An exposed tryptophan, set on a helix beside a run of arginines, marks the binding site on this target, an immunity protein 35 domain-containing protein from Streptomycetaceae. Nearby strands offer leucines and acidic side chains.

Target sequence: MTITMEDLRAGVERIAARLDGVERRDLVGFAASYELRPYLEVHDGVAHWILGERSDVLDRRTTRDLDEALYWAAREATRPLSWRRQAARHHLRPPGREPGREPGHPARIVALAEQAALLRGLDPAWGRRFLAELPTEHPGVPAAEVAACLADRPAD

The starting binder, a three-helix protein of 63 residues: DDDEIDEEVLRVLRKILKRYPNISVSDAYFLWKMELRERGLLSERRTKKLFKKFFKVRKELKR

Computed backbone of the complex, before any changes:
Amino acid sequence: MTITMEDLRAGVERIAARLDGVERRDLVGFAASYELRPYLEVHDGVAHWILGERSDVLDRRTTRDLDEALYWAAREATRPLSWRRQAARHHLRPPGREPGREPGHPARIVALAEQAALLRGLDPAWGRRFLAELPTEHPGVPAAEVAACLADRPAD
Amino acid sequence: DDDEIDEEVLRVLRKILKRYPNISVSDAYFLWKMELRERGLLSERRTKKLFKKFFKVRKELKR
Repeated sequence: MTITMEDLRAGVERIAARLDGVERRDLVGFAASYELRPYLEVHDGVAHWILGERSDVLDRRTTRDLDEALYWAAREATRPLSWRRQAARHHLRPPGREPGREPGHPARIVALAEQAALLRGLDPAWGRRFLAELPTEHPGVPAAEVAACLADRPAD
Repeated sequence: DDDEIDEEVLRVLRKILKRYPNISVSDAYFLWKMELRERGLLSERRTKKLFKKFFKVRKELKR
């Protein structure tokens, strides 16, 4: 299989067009920059997901599967959007002055449920994958509570 | 003081990484910024600089 930059750009544009309220800064880039922003490159038909600046790479993932690369892009776009939607739904702003707040904070649970719903809307398999990955990616978050929160959401 | 702020900001990051040892770098950076914003400690410039420095050191220690 051979991935092209055009495949990635078209896929990211399609994702962005289907995410109501997504902003340009939420999306992955397509070239290295001085910003600490994930970007995509293609080398020999392989997609590379890179977090970093020019020679200062903090993380790199590779795939020959276009669906995999676009899942990574969708996760990046939906993460900040889900947080904004969580804030809007609850009409709450947690105090920024509470030291030692735990990562399982209810706002985090709602945000992850919103992200799962956004991914599910883009591709049901992406939604299922995101939920299945929660124990590994977020081991301190109660995955069952995220799933319950997702099940209680109104239908879009 | 800047040094005290930097240490508190990095303490939050270390807490996140201890709680989520398998967290991706991208997720860690995002969660860290959200926690700092809620604590009134977020400076985009400081967090970018400290995050890059912190992860370069960790990368070298893994050798």

All structures and outcomes here come from computed predictions, not from measurements of binding.

The binder's second helix lays F30 and M34 against that tryptophan, target W83, while its third helix reaches the strands. Edits always name binder residues.

The first variant is R19E/N22K. R19, in the first helix, rests on target P103, and N22, in the following loop, grazes target T136 and E137. The pair is predicted to be neutral. E19 has no lasting contact while K22 meets target P139, so a loss may offset a gain.

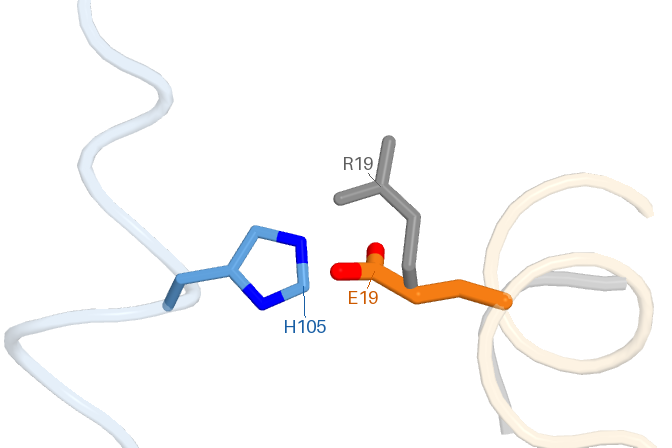
R19E near target H105, with the old binder overlaid on the new pose, the old side chain gray, the new one orange and the target blue. Each close-up shows one of several predicted models, with close polar atoms joined by dashes; only those that persist from model to model count as bonds in the text.

D27T/K52Q replaces two charged residues: D27 in the second helix forms salt bridges with target R75 and R79, and K52 in the third pairs with target E53. The variant is predicted to be deleterious. It cannot be placed reliably on the target, which suggests that charge pairing matters at one or both positions.

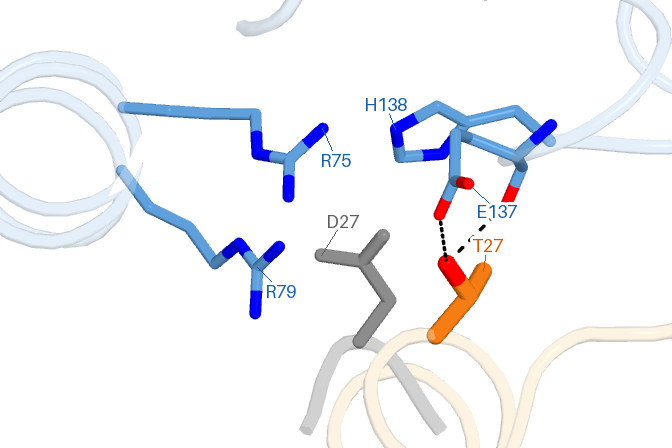
D27T beside target R75, R79, E137 and H138.

R45K alters a third-helix residue with no stable partner on the target. Its predicted effect is neutral. K45 is equally unengaged, and although the binder shifts, the contacts gained and lost elsewhere seem to balance.

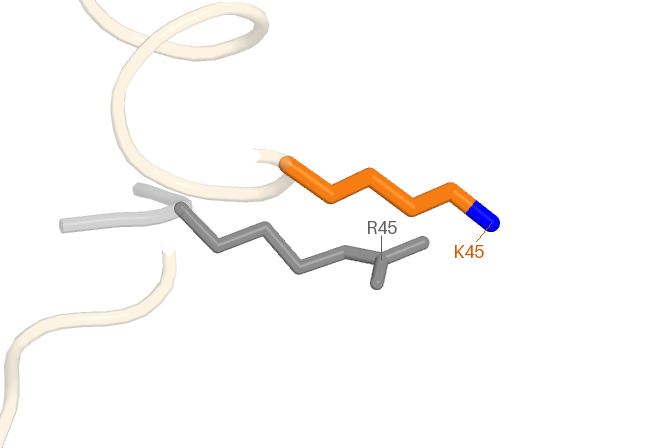
R45K, with no target residue near enough to draw.

In Y20S/R63Q, the loop tyrosine lies against target P103, G140 and V141, while the terminal arginine has no regular contact. This variant is predicted to be beneficial and becomes the best design so far. S20 settles against target P139, and binder R19 leaves target P103. A smaller residue may let the loops fit better, though the two edits are not tested separately.

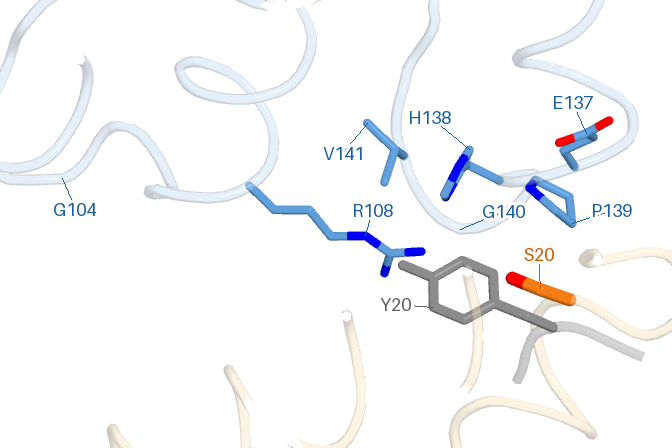
Y20S among target R108, H138, P139, G140 and V141.

S26G/D27G/E38D edits the second helix. S26 touches target W49 and hydrogen-bonds to target E76 and R79, D27 holds the arginine pair, and E38 has no steady partner. The prediction is strongly deleterious, and no dependable pose emerges. The glycines remove polar side chains and may also loosen the helix.

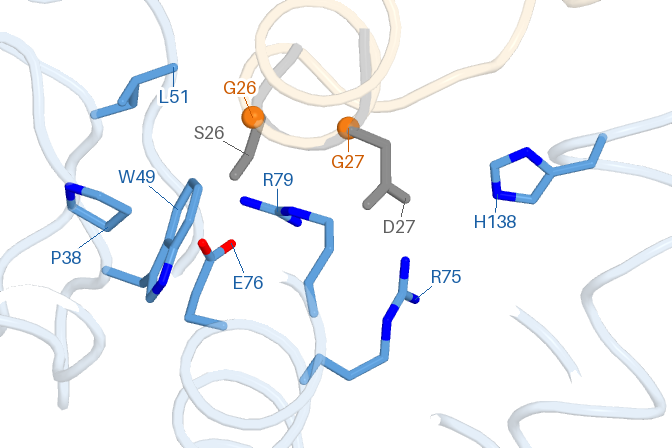
S26G and D27G, overlaid on the earlier pose, near target W49, R75, E76 and R79.

R19E now comes alone, replacing an arginine that only brushes target P139 and G140. It is predicted to be beneficial and joins Y20S/R63Q. E19 makes the same faint contacts, and binder S20 loses its packing on target P139, so the contacts do not explain the gain. Negative charge may suit this arginine-rich surface from a distance.

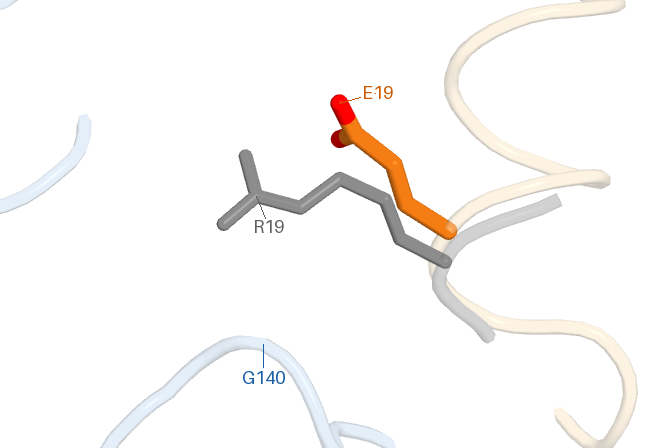
R19E next to target G140.

K15D/N22K combines a first-helix position lacking steady contact with the loop asparagine, which now rests on target T136. Together they are predicted to be neutral and are not kept. K22 stays on that threonine, and binder E19 gains a salt bridge to target R108. An extra salt bridge in a model need not mean a better design.

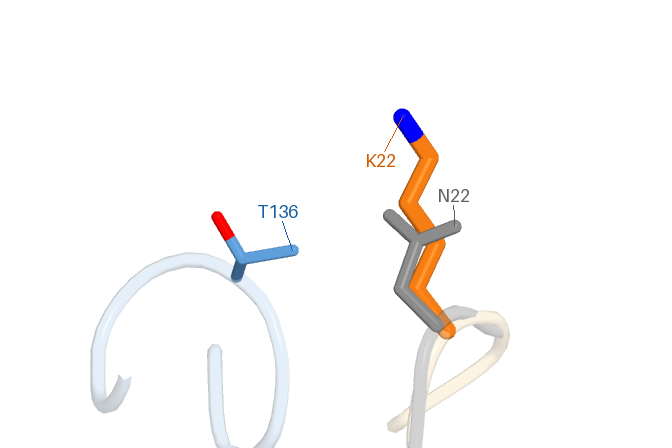
N22K beside target T136.

Next, K15D/E38A changes the same unengaged lysine and a glutamate that skims target R97. This combination is predicted to be strongly deleterious. D15 grazes target R101, A38 has no lasting contact, and the binder shifts, separating its D27 from target R75. Since K15D was tolerated in the previous variant, E38A is the likelier cause, perhaps by removing an attraction to the target's arginine-bearing loop.

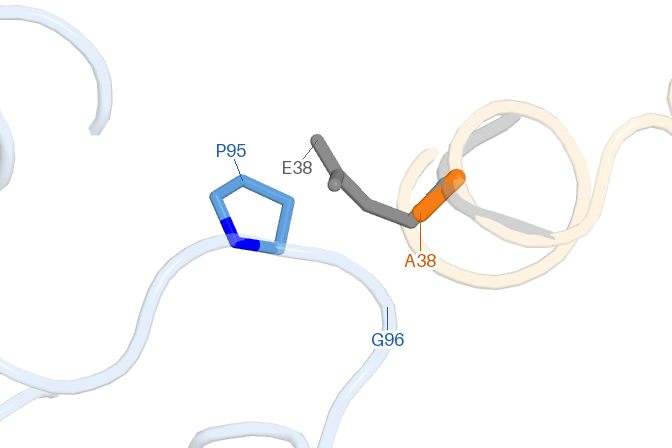
E38A near target P95 and G96, with the old binder overlaid on the new pose.

N22K/M34V replaces the asparagine on target T136 and the methionine on target W83. The result is predicted to be deleterious. Both new residues keep those partners, leaving no obvious explanation. Short, branched valine may cover the indole less well or suit the helix poorly, but a cost from K22 cannot be excluded.

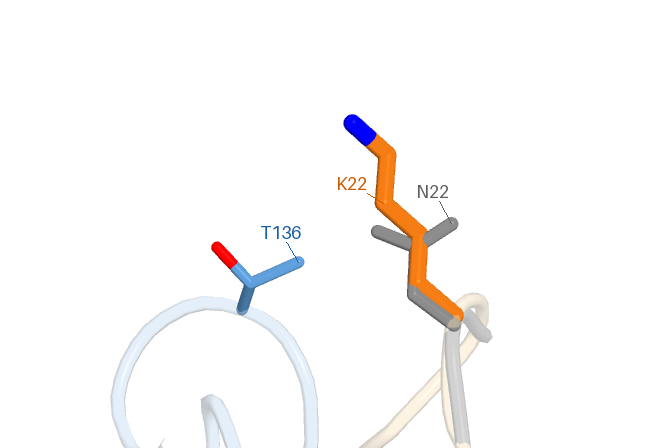
N22K against target T136.

In N22S/S26N/E38R, N22 starts on target T136, S26 lightly touches target W49, L51, E76 and R79, and E38 just reaches target R97. The variant is predicted to be strongly deleterious. Without a trustworthy pose, the reasons are tentative: asparagine may crowd position 26, and arginine at 38 may repel the target's loop arginines.

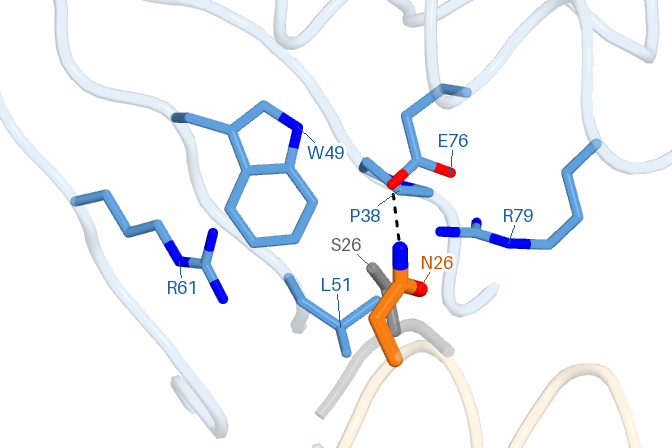
S26N among target W49, L51, E76 and R79.

K15D/W32F/E44D makes an edit in each helix, all at residues without steady target contact. The set is predicted to be beneficial, and all three are carried forward. The new side chains also stay clear of the target, but binder D27 gains a hydrogen bond to target H138, and binder F55 meets target L58. The effect is probably indirect, through helix packing or charge, and cannot be assigned to one edit.

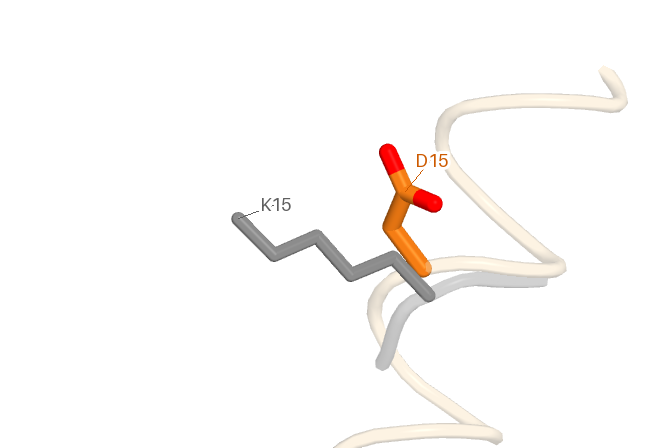
K15D, with no target residue within drawing distance.

D27W/F55H replaces the aspartate held by target R75, R79 and H138, and the third-helix phenylalanine lying on target L58 and D59. A strongly deleterious effect is predicted. In a shifted pose, W27 leans on target R79 and H138 without salt bridges, while H55 touches target L58 and hydrogen-bonds to its backbone. Losing the carboxylate is the likely problem, as in the earlier variants lacking D27, though F55H may contribute.

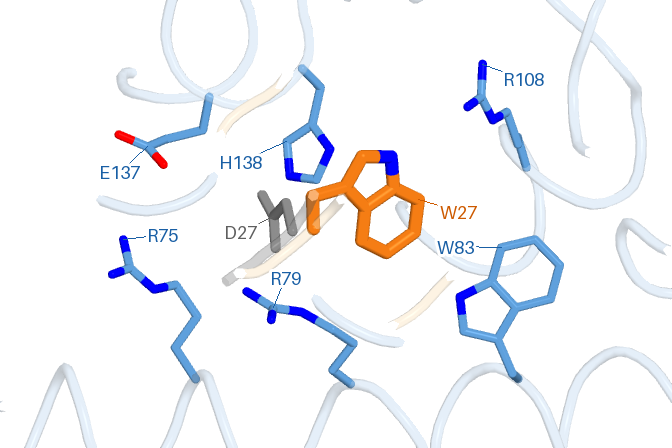
D27W surrounded by target R75, R79, W83, R108 and H138.

S24T/V25I adds a carbon to each of two neighbors. Loop residue S24 grazes target R75 and E137, and V25, starting the second helix, sits on target W49, L51 and D59. The pair is predicted to be beneficial and enters the best design so far. T24 lies against target E137, while I25 keeps the valine's partners and adds target L58. Either or both may fill spare room at the interface.

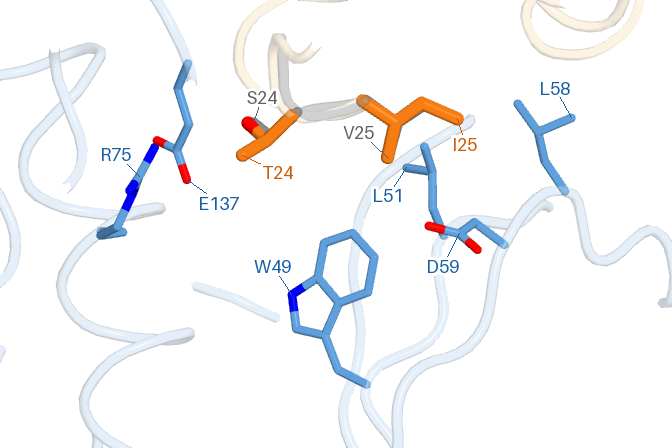
S24T and V25I with target W49, L51, L58, D59, R75 and E137.

E19K/T24I/E35D edits residues that now touch target P103, E137 and R101 respectively, the last through a salt bridge from the second helix. The variant is predicted to be strongly deleterious. I24 keeps its partner, but K19 and D35 lose theirs. Aspartate may be too short to reach the arginine, and lysine restores the positive charge that R19E removed; each edit's share is unknown.

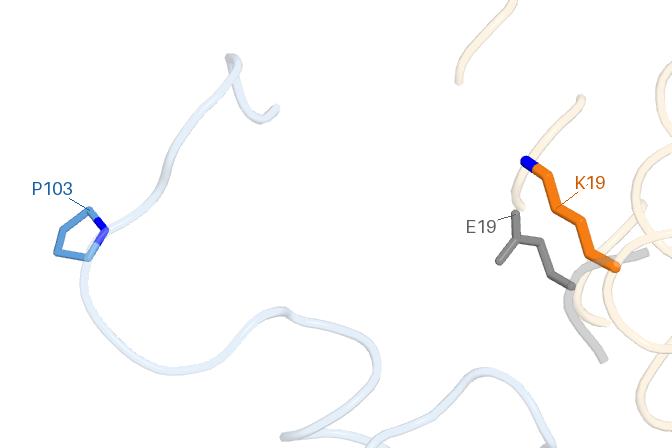
E19K near target P103.

In N22K/E38A/K62Q, N22 contacts target T136 and K62, in the third helix, is unengaged. E38 by now lies along target E98 and P99 and forms a salt bridge with target R101. These edits are predicted to be strongly deleterious. K22 keeps its partner and Q62 remains free, but A38 scarcely reaches the loop. The lost salt bridge is a plausible cause, in line with the earlier E38A variant.

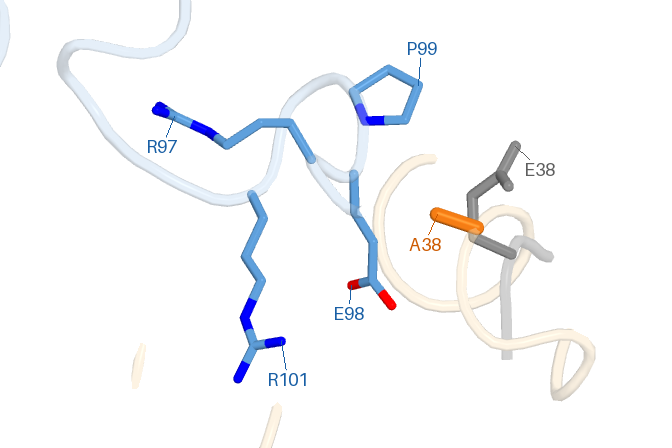
E38A alongside target R97, E98, P99 and R101.

L31E/K48F replaces a second-helix leucine resting on target R108 and a third-helix lysine that touches target L36, pairs with target E53 and hydrogen-bonds to the backbone of target Y34. The prediction is strongly deleterious. The binder moves, with E31 bridging to target R97 and R108, and F48 lying on target L36, E53, D56 and L58. These contacts apparently fail to repay the loss of leucine's nonpolar packing, lysine's polar bonds, or both.

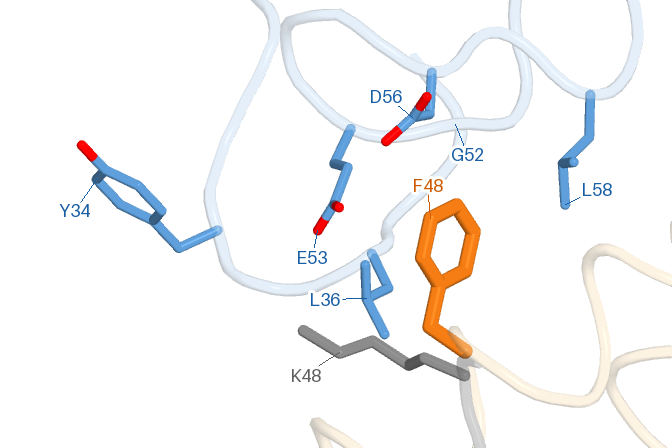
K48F among target Y34, L36, E53, D56 and L58.

The best design overall carries K15D/R19E/Y20S/S24T/V25I/W32F/E44D/R63Q. Relative to the start, these edits together are predicted to be strongly beneficial, and the interface is modelled with confidence.

Final sequence: DDDEIDEEVLRVLRDILKESPNITISDAYFLFKMELRERGLLSDRRTKKLFKKFFKVRKELKQ

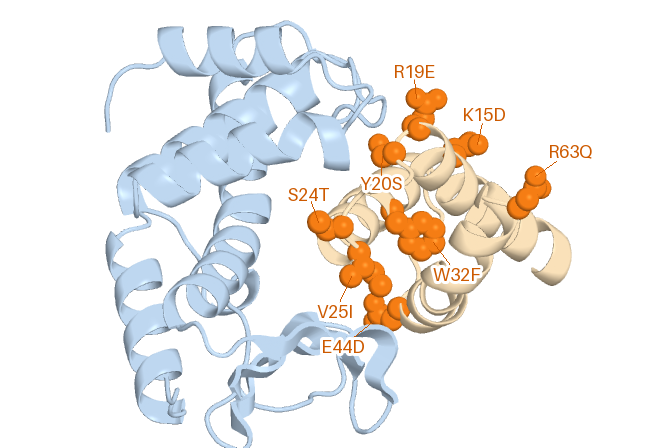
The final complex, with the target pale blue, the binder pale orange and side chains that differ from the start as orange spheres.

The predictions favor a binder whose second helix carries the interface. They prefer aspartate at 27 for target R75, R79 and H138, a small polar serine at 26, and full-length glutamates at 35 and 38 for target R101. Nonpolar side chains surround these: isoleucine at 25 on the strands, phenylalanine at 30 and methionine at 34 on target W83, and leucine at 31 along target R108. From the third helix, lysines at 48 and 52 meet the acidic strand residues, while phenylalanines at 51 and 55 cover target L58. Around the first loop, the favored design has glutamate at 19, serine at 20 and threonine at 24.

Mostly on the evidence of combined edits, the predictions argue against removing or shortening the interface acids, placing positive charge at 19 or 38, putting glycines in the second helix, shrinking M34, or trading established partners for bulky aromatics at 27 and 48.